# Nanobody substitutions against a DUF3291 protein

The target, a DUF3291 domain-containing protein from Bacteroidota: MIISTTELRVKDLLQLPLFFRLSKASVEQARRAPGNLQVSVRGTLLSGMTLTAWKDEASMMAYRNSGAHAEAMRNLKKVTRRYRTIWYEADGIPNWKEARQKLLQKPFREF

The starting nanobody: QVQLQESGGGLVQPGGSLRLSCAASGTTISSNSMGWYRQAPGKERELVASITNDGRTYYAESVEGRFTISRDNVKNTLYLQMNSLKPEDTAMYYCRDFNANSWGQGTQVTVSS

The predicted pose of the binder on its target:
Amino acid sequence: MIISTTELRVKDLLQLPLFFRLSKASVEQARRAPGNLQVSVRGTLLSGMTLTAWKDEASMMAYRNSGAHAEAMRNLKKVTRRYRTIWYEADGIPNWKEARQKLLQKPFREF
Amino acid sequence: QVQLQESGGGLVQPGGSLRLSCAASGTTISSNSMGWYRQAPGKERELVASITNDGRTYYAESVEGRFTISRDNVKNTLYLQMNSLKPEDTAMYYCRDFNANSWGQGTQVTVSS
């Protein structure tokens, strides 16, 4: 099983409408994607975390490289102040504390 | 201690039906993502159906339209209804709790004429 966890902060208040549209479309795509086992989202107005669980790496990569998620990645610099992500093989779906501890291994990318 | 116990496997003719059950203890399946896997002899274990904590379902292409995953949160039990069974569905079937990282012992399903 593959776990993908992302943390990000919105660039500013002017980008909120586009950020939310892209994020909503990406979450909806993940929920319908073949091989998705869970989608969890938390956060505040300007900050968020996403956790997705996948049966295998192929299922996760098919999601990441297509559709609304691919569009969101093309707009990352425009709508995002900082961003970090990790994906890894796991035997179970982590809770938010465990997921955040994995993210601490990765530096933020600043824009 | 998390325990998952499958039941309901057996020998069935092609076109027949079986309902698998997975009784859970030490975990609350209503809060968890759950799945059914199968393993045929000489093959890797594969995911055939899953249900998320919020009730969304996934099915492998080979079982889509024939199998239905469900759960009874009062009985803390996961189900797999298997209809229109084929010889290719012959396998050991395993229940999994993805959040507790737990597996059942398995139940054998054999589809033979």
């Amino acid at each position: 099983m593959i776990i993908s966890t992302t943390e990000l902060r919105v660039k500013d208040l002017l980008q909120l409408p586009l950020f939310f549209r892209l994020s909503k479309a990406s979450v909806e795509q993940a929920r319908r994607a073949p091989g998705n086992l869970q989608v969890s989202v938390r956060g505040t107005l300007l900050s968020g975390m996403t956790l997705t669980a996948w049966k295998d790496e192929a299922s996760m990569m098919a999601y990441r490289n297509s559709g609304a998620h691919a569009e969101a990645m093309r707009n990352l610099k425009k709508v995002t102040r900082r961003y970090r992500t990790i994906w890894y093989e796991a035997d179970g779906i982590p809770n938010w504390k465990e997921a955040r501890q994995k993210l601490l291994q990765k530096p933020f990318r600043e824009f | 201690q998390v325990q998952l116990q499958e039941s309901g496997g057996g020998l069935v003719q092609p076109g027949g039906s079986l309902r698998l059950s997975c009784a859970a203890s030490g975990t609350t399946i209503s809060s968890n993502s759950m799945g059914w896997y199968r393993q045929a002899p000489g093959k890797e274990r594969e995911l055939v159906a899953s249900i998320t904590n919020d009730g969304r379902t996934y099915y492998a292409e080979s079982v889509e339209g024939r199998f239905t995953i469900s759960r009874d949160n009062v009985k803390n039990t996961l189900y797999l209804q298997m209809n229109s069974l084929k010889p290719e569905d012959t396998a050991m079937y395993y229940c999994r709790d993805f959040n507790a990282n737990s597996w059942g012992q398995g139940t054998q399903v054999t589809v033979s004429s």

The binder's CDR2 faces the target's helical Arg31, strand residue Leu37, and loop residues Pro34, Gly35 and Lys55. CDR1 reaches Leu37 and Gln38, while CDR3 meets Met1, Leu37 and the loop from Asp91 to Ile93.

All structures here are predicted, and the outcomes are computed from them, not measured. Numbering is sequential along each chain. Each round modifies the parent sequence, the best design so far.

## Round 1: asparagine 99 to leucine

The binder's Asn99, in CDR3, grazes target Gln38 and Ile93. The substitution is predicted to be very harmful, leaving no reliable binding pose. Such light contacts hardly explain this, though the position may need a polar group.

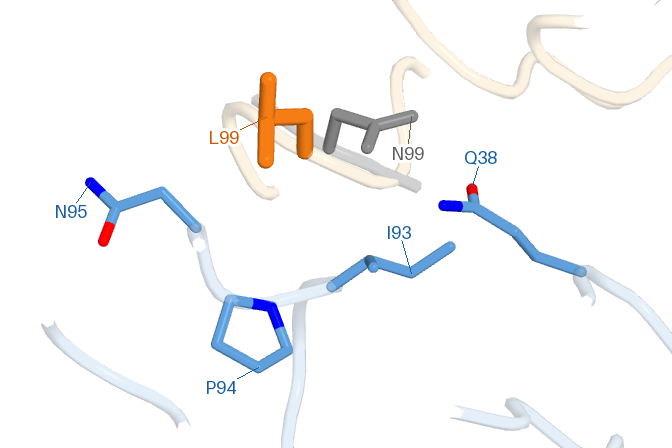
Asparagine 99 to leucine near Gln38 and Ile93, with the old side chain gray, the new one orange and the target's residues blue. Each close-up shows one of several predicted models, with close polar atoms joined by dashes; only those that persist from model to model count as bonds in the text.

## Round 2: serine 33 to glutamine

In CDR1, Ser33 hydrogen-bonds to the target's Leu37 backbone and Gln38. The predicted effect is strongly negative. The complex becomes uncertain, perhaps because glutamine is too long to make those bonds.

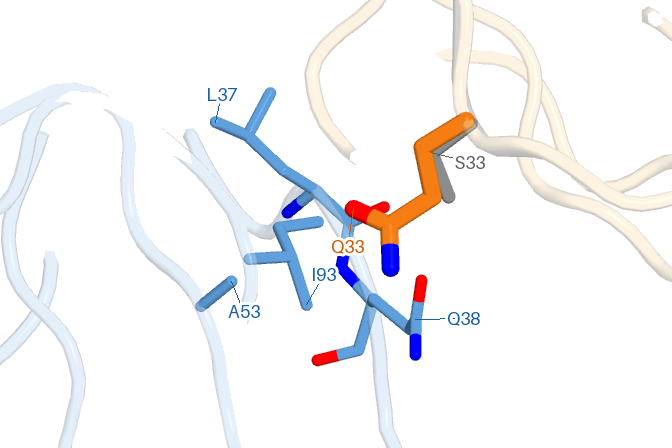
Serine 33 to glutamine, overlaid on the parent's pose beside target Leu37 and Gln38.

## Round 3: arginine 56 to phenylalanine, alanine 100 to arginine

The binder's Arg56 lies against target Arg31 and hydrogen-bonds to its backbone, bringing two positive charges close. Ala100 has no lasting target contact. Together, the substitutions are expected to enhance affinity, and both enter the parent sequence.

Phe56 rests against target Arg31 and Arg32, while Arg100 makes no consistent contact. An aromatic ring could suit these arginines without repelling them, but the paired change cannot establish that.

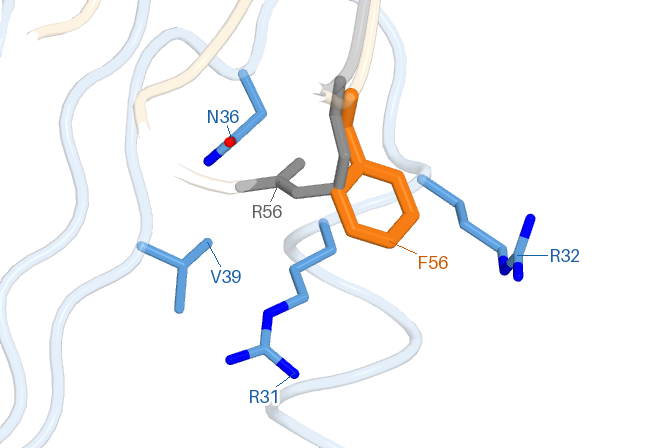
Arginine 56 to phenylalanine beside target Arg31 and Arg32.

## Round 4: phenylalanine 98 to isoleucine

CDR3's Phe98 nestles among target Met1, Leu37 and Ile93, and shares a backbone hydrogen bond with Ile93. Isoleucine is expected to reduce affinity sharply. No dependable pose emerges, suggesting that hydrophobicity alone cannot replace the ring's size and shape.

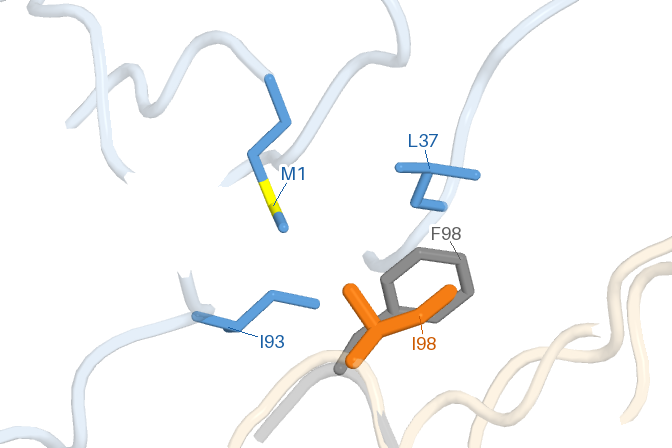
Phenylalanine 98 to isoleucine, overlaid on the parent's pose among target Met1, Leu37 and Ile93.

## Round 5: asparagine 53 to valine

Asn53, in CDR2, only brushes target Gln38. The predicted effect is negative. Val53 keeps no regular target contact, and a short, nonpolar branch may be a poor neighbour for glutamine.

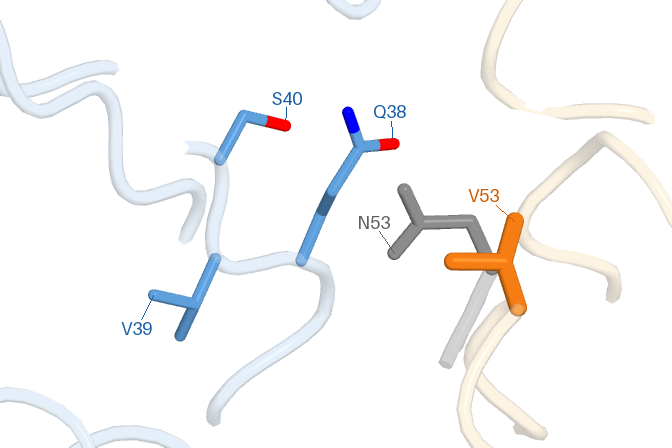
Asparagine 53 to valine near target Gln38 and Val39.

## Round 6: asparagine 53 to arginine

The parent's Asn53 again offers only its light touch on target Gln38. Arginine is predicted to be harmless but no improvement, so the parent stays. Arg53 leans against Gln38, suggesting room for a long polar side chain.

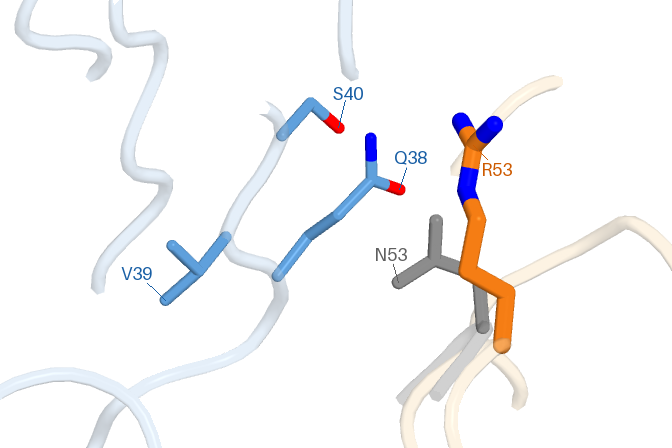
Asparagine 53 to arginine near target Gln38 and Val39.

## Round 7: serine 33 to valine

This substitution removes the hydroxyl from Ser33, the hydrogen-bonding partner of target Leu37 and Gln38. It is predicted to be severely harmful, and the binder's placement becomes unreliable. Valine is fairly small, but its side chain cannot hydrogen-bond, which may be the problem.

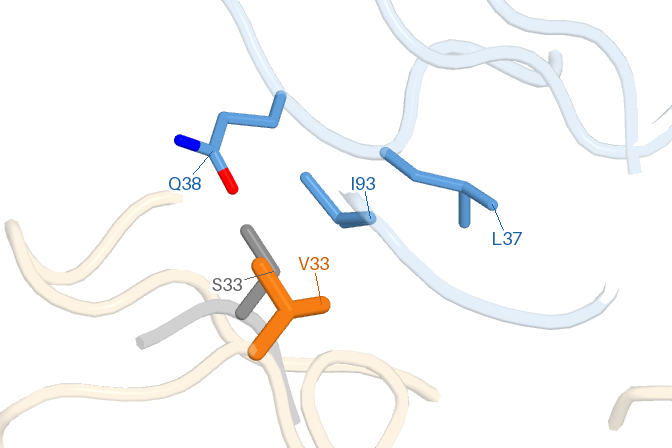
Serine 33 to valine beside target Leu37 and Gln38.

## Round 8: phenylalanine 56 to isoleucine

The binder's Phe56 spans target Arg31 and Arg32. Isoleucine is expected to reduce affinity. It touches only Arg31, so the broader ring probably covers this part of the helix better.

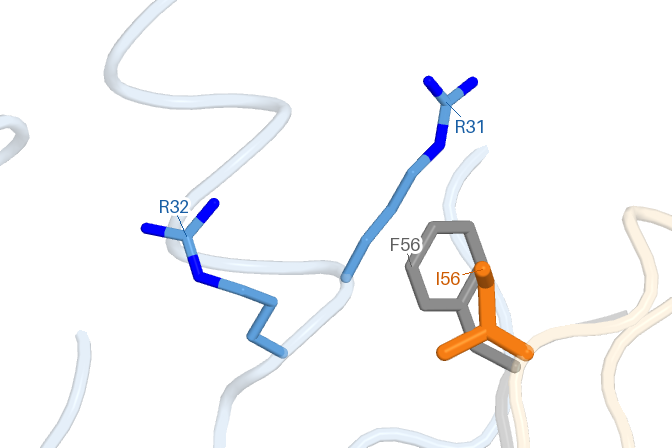
Phenylalanine 56 to isoleucine beside target Arg31 and Arg32.

## Round 9: tyrosine 58 to threonine

Tyr58, in CDR2, covers target Pro34, Gly35 and Lys55. With threonine, the predicted effect is negative. Thr58 merely skims target Ala33 and Asn36, and the binder's Phe56 loses Arg32. The large ring apparently both fills this surface and helps position its neighbour.

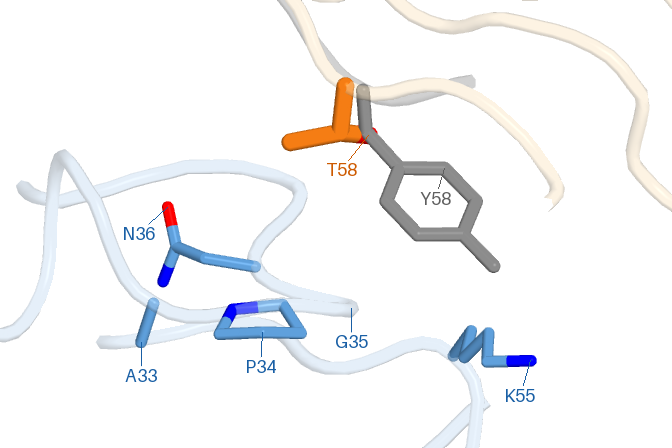
Tyrosine 58 to threonine near target Pro34, Gly35 and Lys55.

## Round 10: arginine 96 to leucine, asparagine 99 to aspartate

The binder's Arg96 hydrogen-bonds to the backbone of target Asp91, and in this parent Asn99 hydrogen-bonds to target Gln38. The pair is predicted to be very harmful, with no trustworthy complex. Both new side chains lack hydrogen-bond donors, so either or both could be responsible.

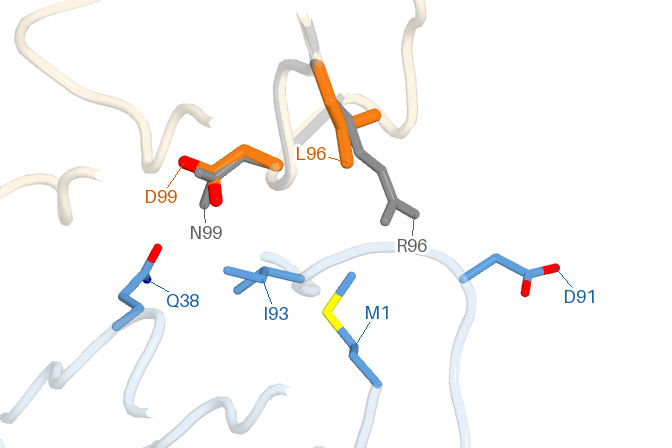
Arginine 96 to leucine and asparagine 99 to aspartate, overlaid on the parent's pose near target Gln38 and Asp91.

## Round 11: serine 33 to lysine

Lysine puts a long, charged chain where Ser33 bonds to target Leu37 and Gln38. A large drop in affinity is expected, and the pose is unresolved. Taken with glutamine and valine, this suggests that the position needs to be both small and polar.

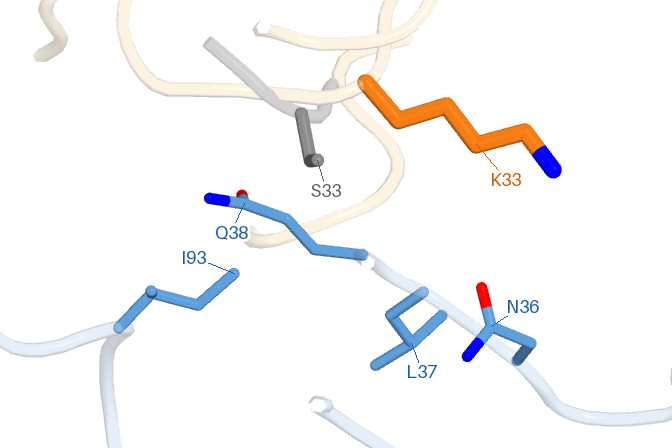
Serine 33 to lysine beside target Leu37 and Gln38.

## Round 12: phenylalanine 56 to arginine, arginine 100 to threonine

The parent's Phe56 contacts target Arg31 and Arg32, while its Arg100 has no stable partner. The combined predicted effect is negative.

Arg56 touches target Arg31 and hydrogen-bonds to its backbone and to Asn36, but like charges meet again. Thr100 finds no steady partner, and the binder's Asn101 loses target Gly92. Repulsion is a plausible cause, although position 100 may also contribute.

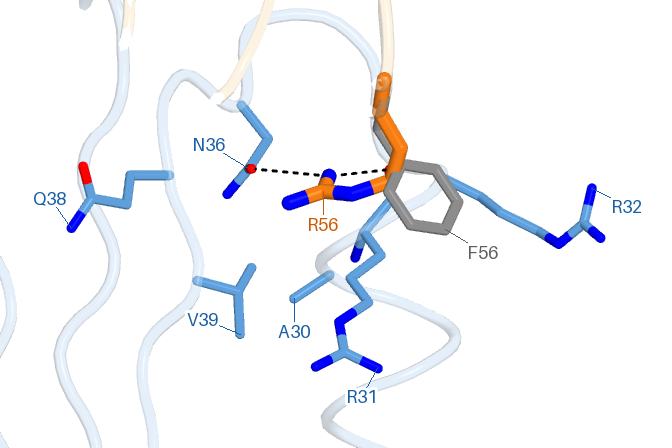
Phenylalanine 56 to arginine near target Arg31, Arg32 and Asn36.

## Round 13: phenylalanine 56 to serine

Here a small polar group replaces the ring lying against target Arg31 and Arg32. Serine is predicted to be highly harmful, and no convincing pose remains. It fares worse than isoleucine, consistent with a need for broad, uncharged surface.

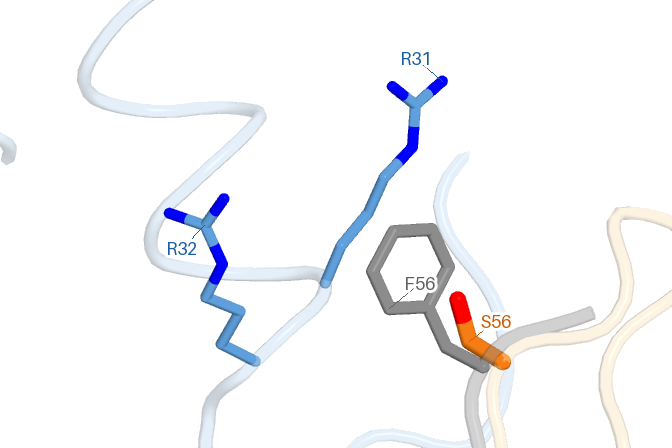
Phenylalanine 56 to serine beside target Arg31 and Arg32.

## Round 14: phenylalanine 98 to methionine, asparagine 101 to glutamine

In CDR3, Phe98 sits among target Met1, Leu37 and Ile93, and Asn101 lies along target Asp91 and Gly92. These substitutions are expected to reduce affinity greatly. The model cannot place the binder reliably. Losing the ring would fit round 4, but the longer glutamine might also interfere.

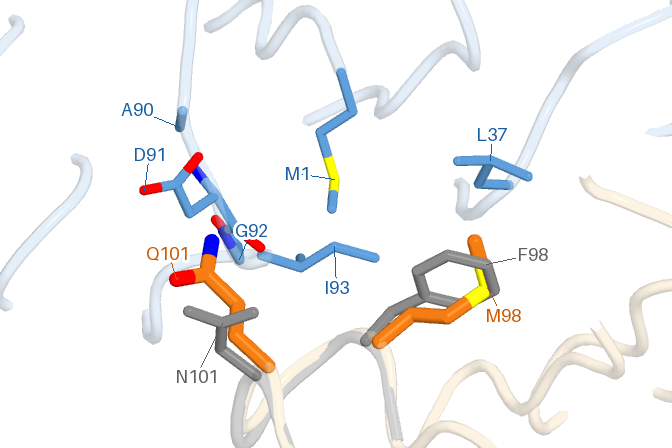
Phenylalanine 98 to methionine and asparagine 101 to glutamine, overlaid on the parent's pose near target Met1, Leu37, Asp91 and Ile93.

## Round 15: aspartate 54 to glutamate

CDR2's Asp54 forms a salt bridge with target Arg31. Glutamate is predicted to be helpful and joins the parent sequence. Glu54 keeps the bridge and also lies against Arg31, so its extra methylene may give a more comfortable reach.

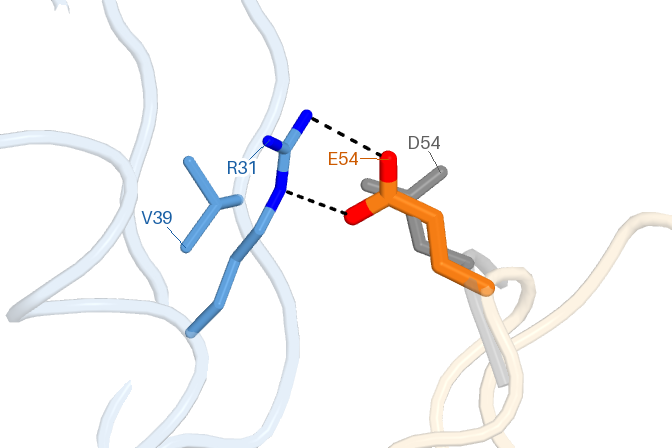
Aspartate 54 to glutamate near target Arg31 and Val39.

## Round 16: asparagine 99 to isoleucine

The binder's Asn99 now hydrogen-bonds to target Gln38 and rests against Ile93. The predicted effect is strongly negative. Ile99 retains the Ile93 contact but loses the hydrogen bond. As with leucine, nonpolar bulk seems a poor substitute for the amide.

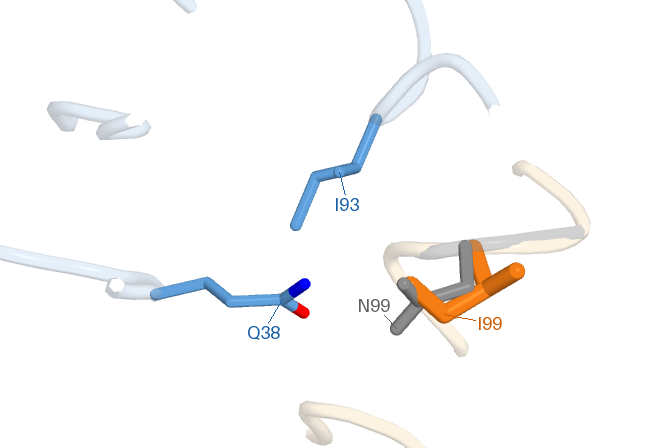
Asparagine 99 to isoleucine beside target Gln38 and Ile93.

## Round 17: phenylalanine 98 to tyrosine, asparagine 99 to glycine

The parent's Phe98 contacts target Met1, Leu37 and Ile93, while Asn99 engages Gln38 and Ile93. Changing both is predicted to be very harmful, leaving the binding mode uncertain. Tyrosine adds a hydroxyl to a nonpolar patch, and glycine removes the amide and may loosen the loop. Their effects cannot be separated.

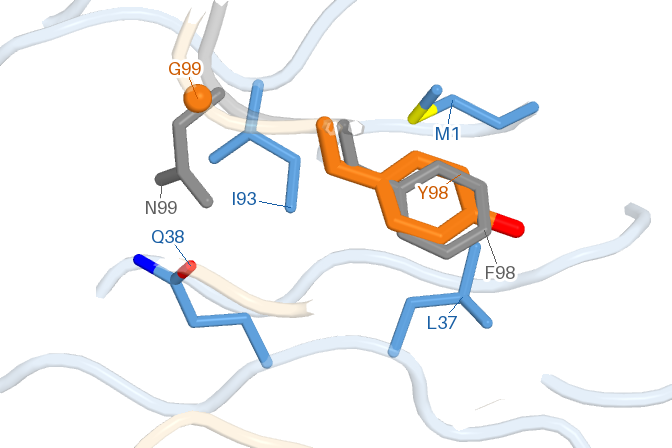
Phenylalanine 98 to tyrosine and asparagine 99 to glycine, overlaid on the parent's pose near target Met1, Leu37, Gln38 and Ile93.

## Round 18: glutamate 54 to tyrosine

The binder's Glu54 lies against target Arg31 and pairs with its charge. Tyrosine is expected to reduce affinity substantially. Tyr54 contacts target Val39 instead, and the binder's Ser33 loses its bond to Gln38. The missing salt bridge and this disturbance probably both matter.

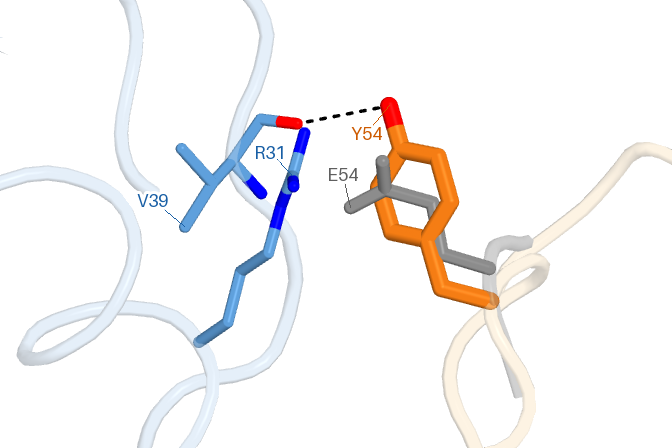
Glutamate 54 to tyrosine near target Arg31 and Val39.

## Round 19: arginine 96 to lysine

CDR3's Arg96 hydrogen-bonds to the backbone of target Asp91. The predicted effect is positive, and lysine is kept. Lys96 preserves that bond, while the binder's Asn99 loses contact with target Ile93. These contacts do not explain the gain.

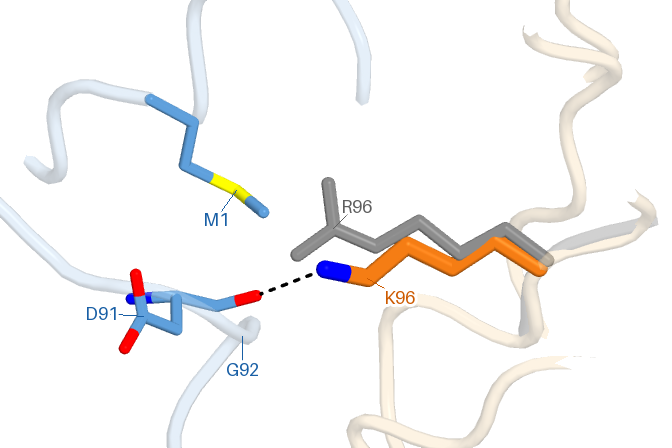
Arginine 96 to lysine near target Met1, Asp91 and Gly92.

## The final design

The best design overall comes from round 19: QVQLQESGGGLVQPGGSLRLSCAASGTTISSNSMGWYRQAPGKERELVASITNEGFTYYAESVEGRFTISRDNVKNTLYLQMNSLKPEDTAMYYCKDFNRNSWGQGTQVTVSS

It carries Glu54, Phe56, Lys96 and Arg100. Its interface is confidently modelled, and its predicted binding is far better than the starting nanobody's.

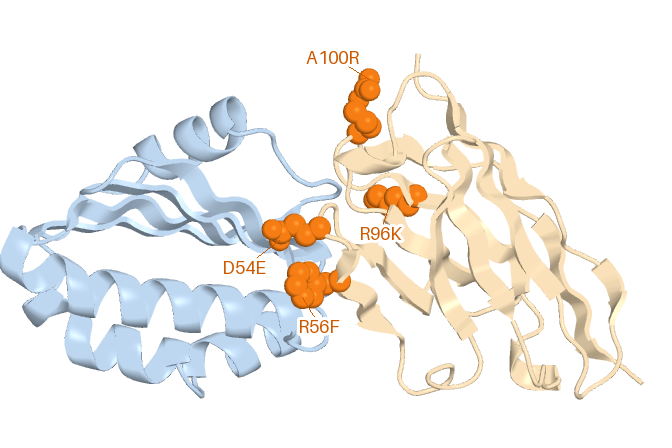
The final complex, with the target pale blue, the binder pale orange and side chains that differ from the start as orange spheres.

## What this target wants from a binder

At the target's helix, the predictions favor an acid at binder position 54, preferably glutamate, to pair with Arg31, and phenylalanine at 56 to cover Arg31 and Arg32. Tyrosine at 58 suits the neighbouring surface of Pro34, Gly35 and Lys55.

Around target Leu37 and Gln38, they favor a small, polar serine at binder position 33 and an asparagine amide at 99. Position 53 accepts asparagine or arginine. Phenylalanine at 98 fits the nonpolar patch of Met1, Leu37 and Ile93, and position 96 does best with lysine donating a hydrogen bond to the Asp91 backbone. The separate roles of binder positions 100 and 101 remain untested.

The predictions argue against enlarging Ser33, losing the charge at 54, shrinking the rings at 56, 58 or 98, and putting nonpolar side chains at 33, 53 or 99, beside the target's Gln38.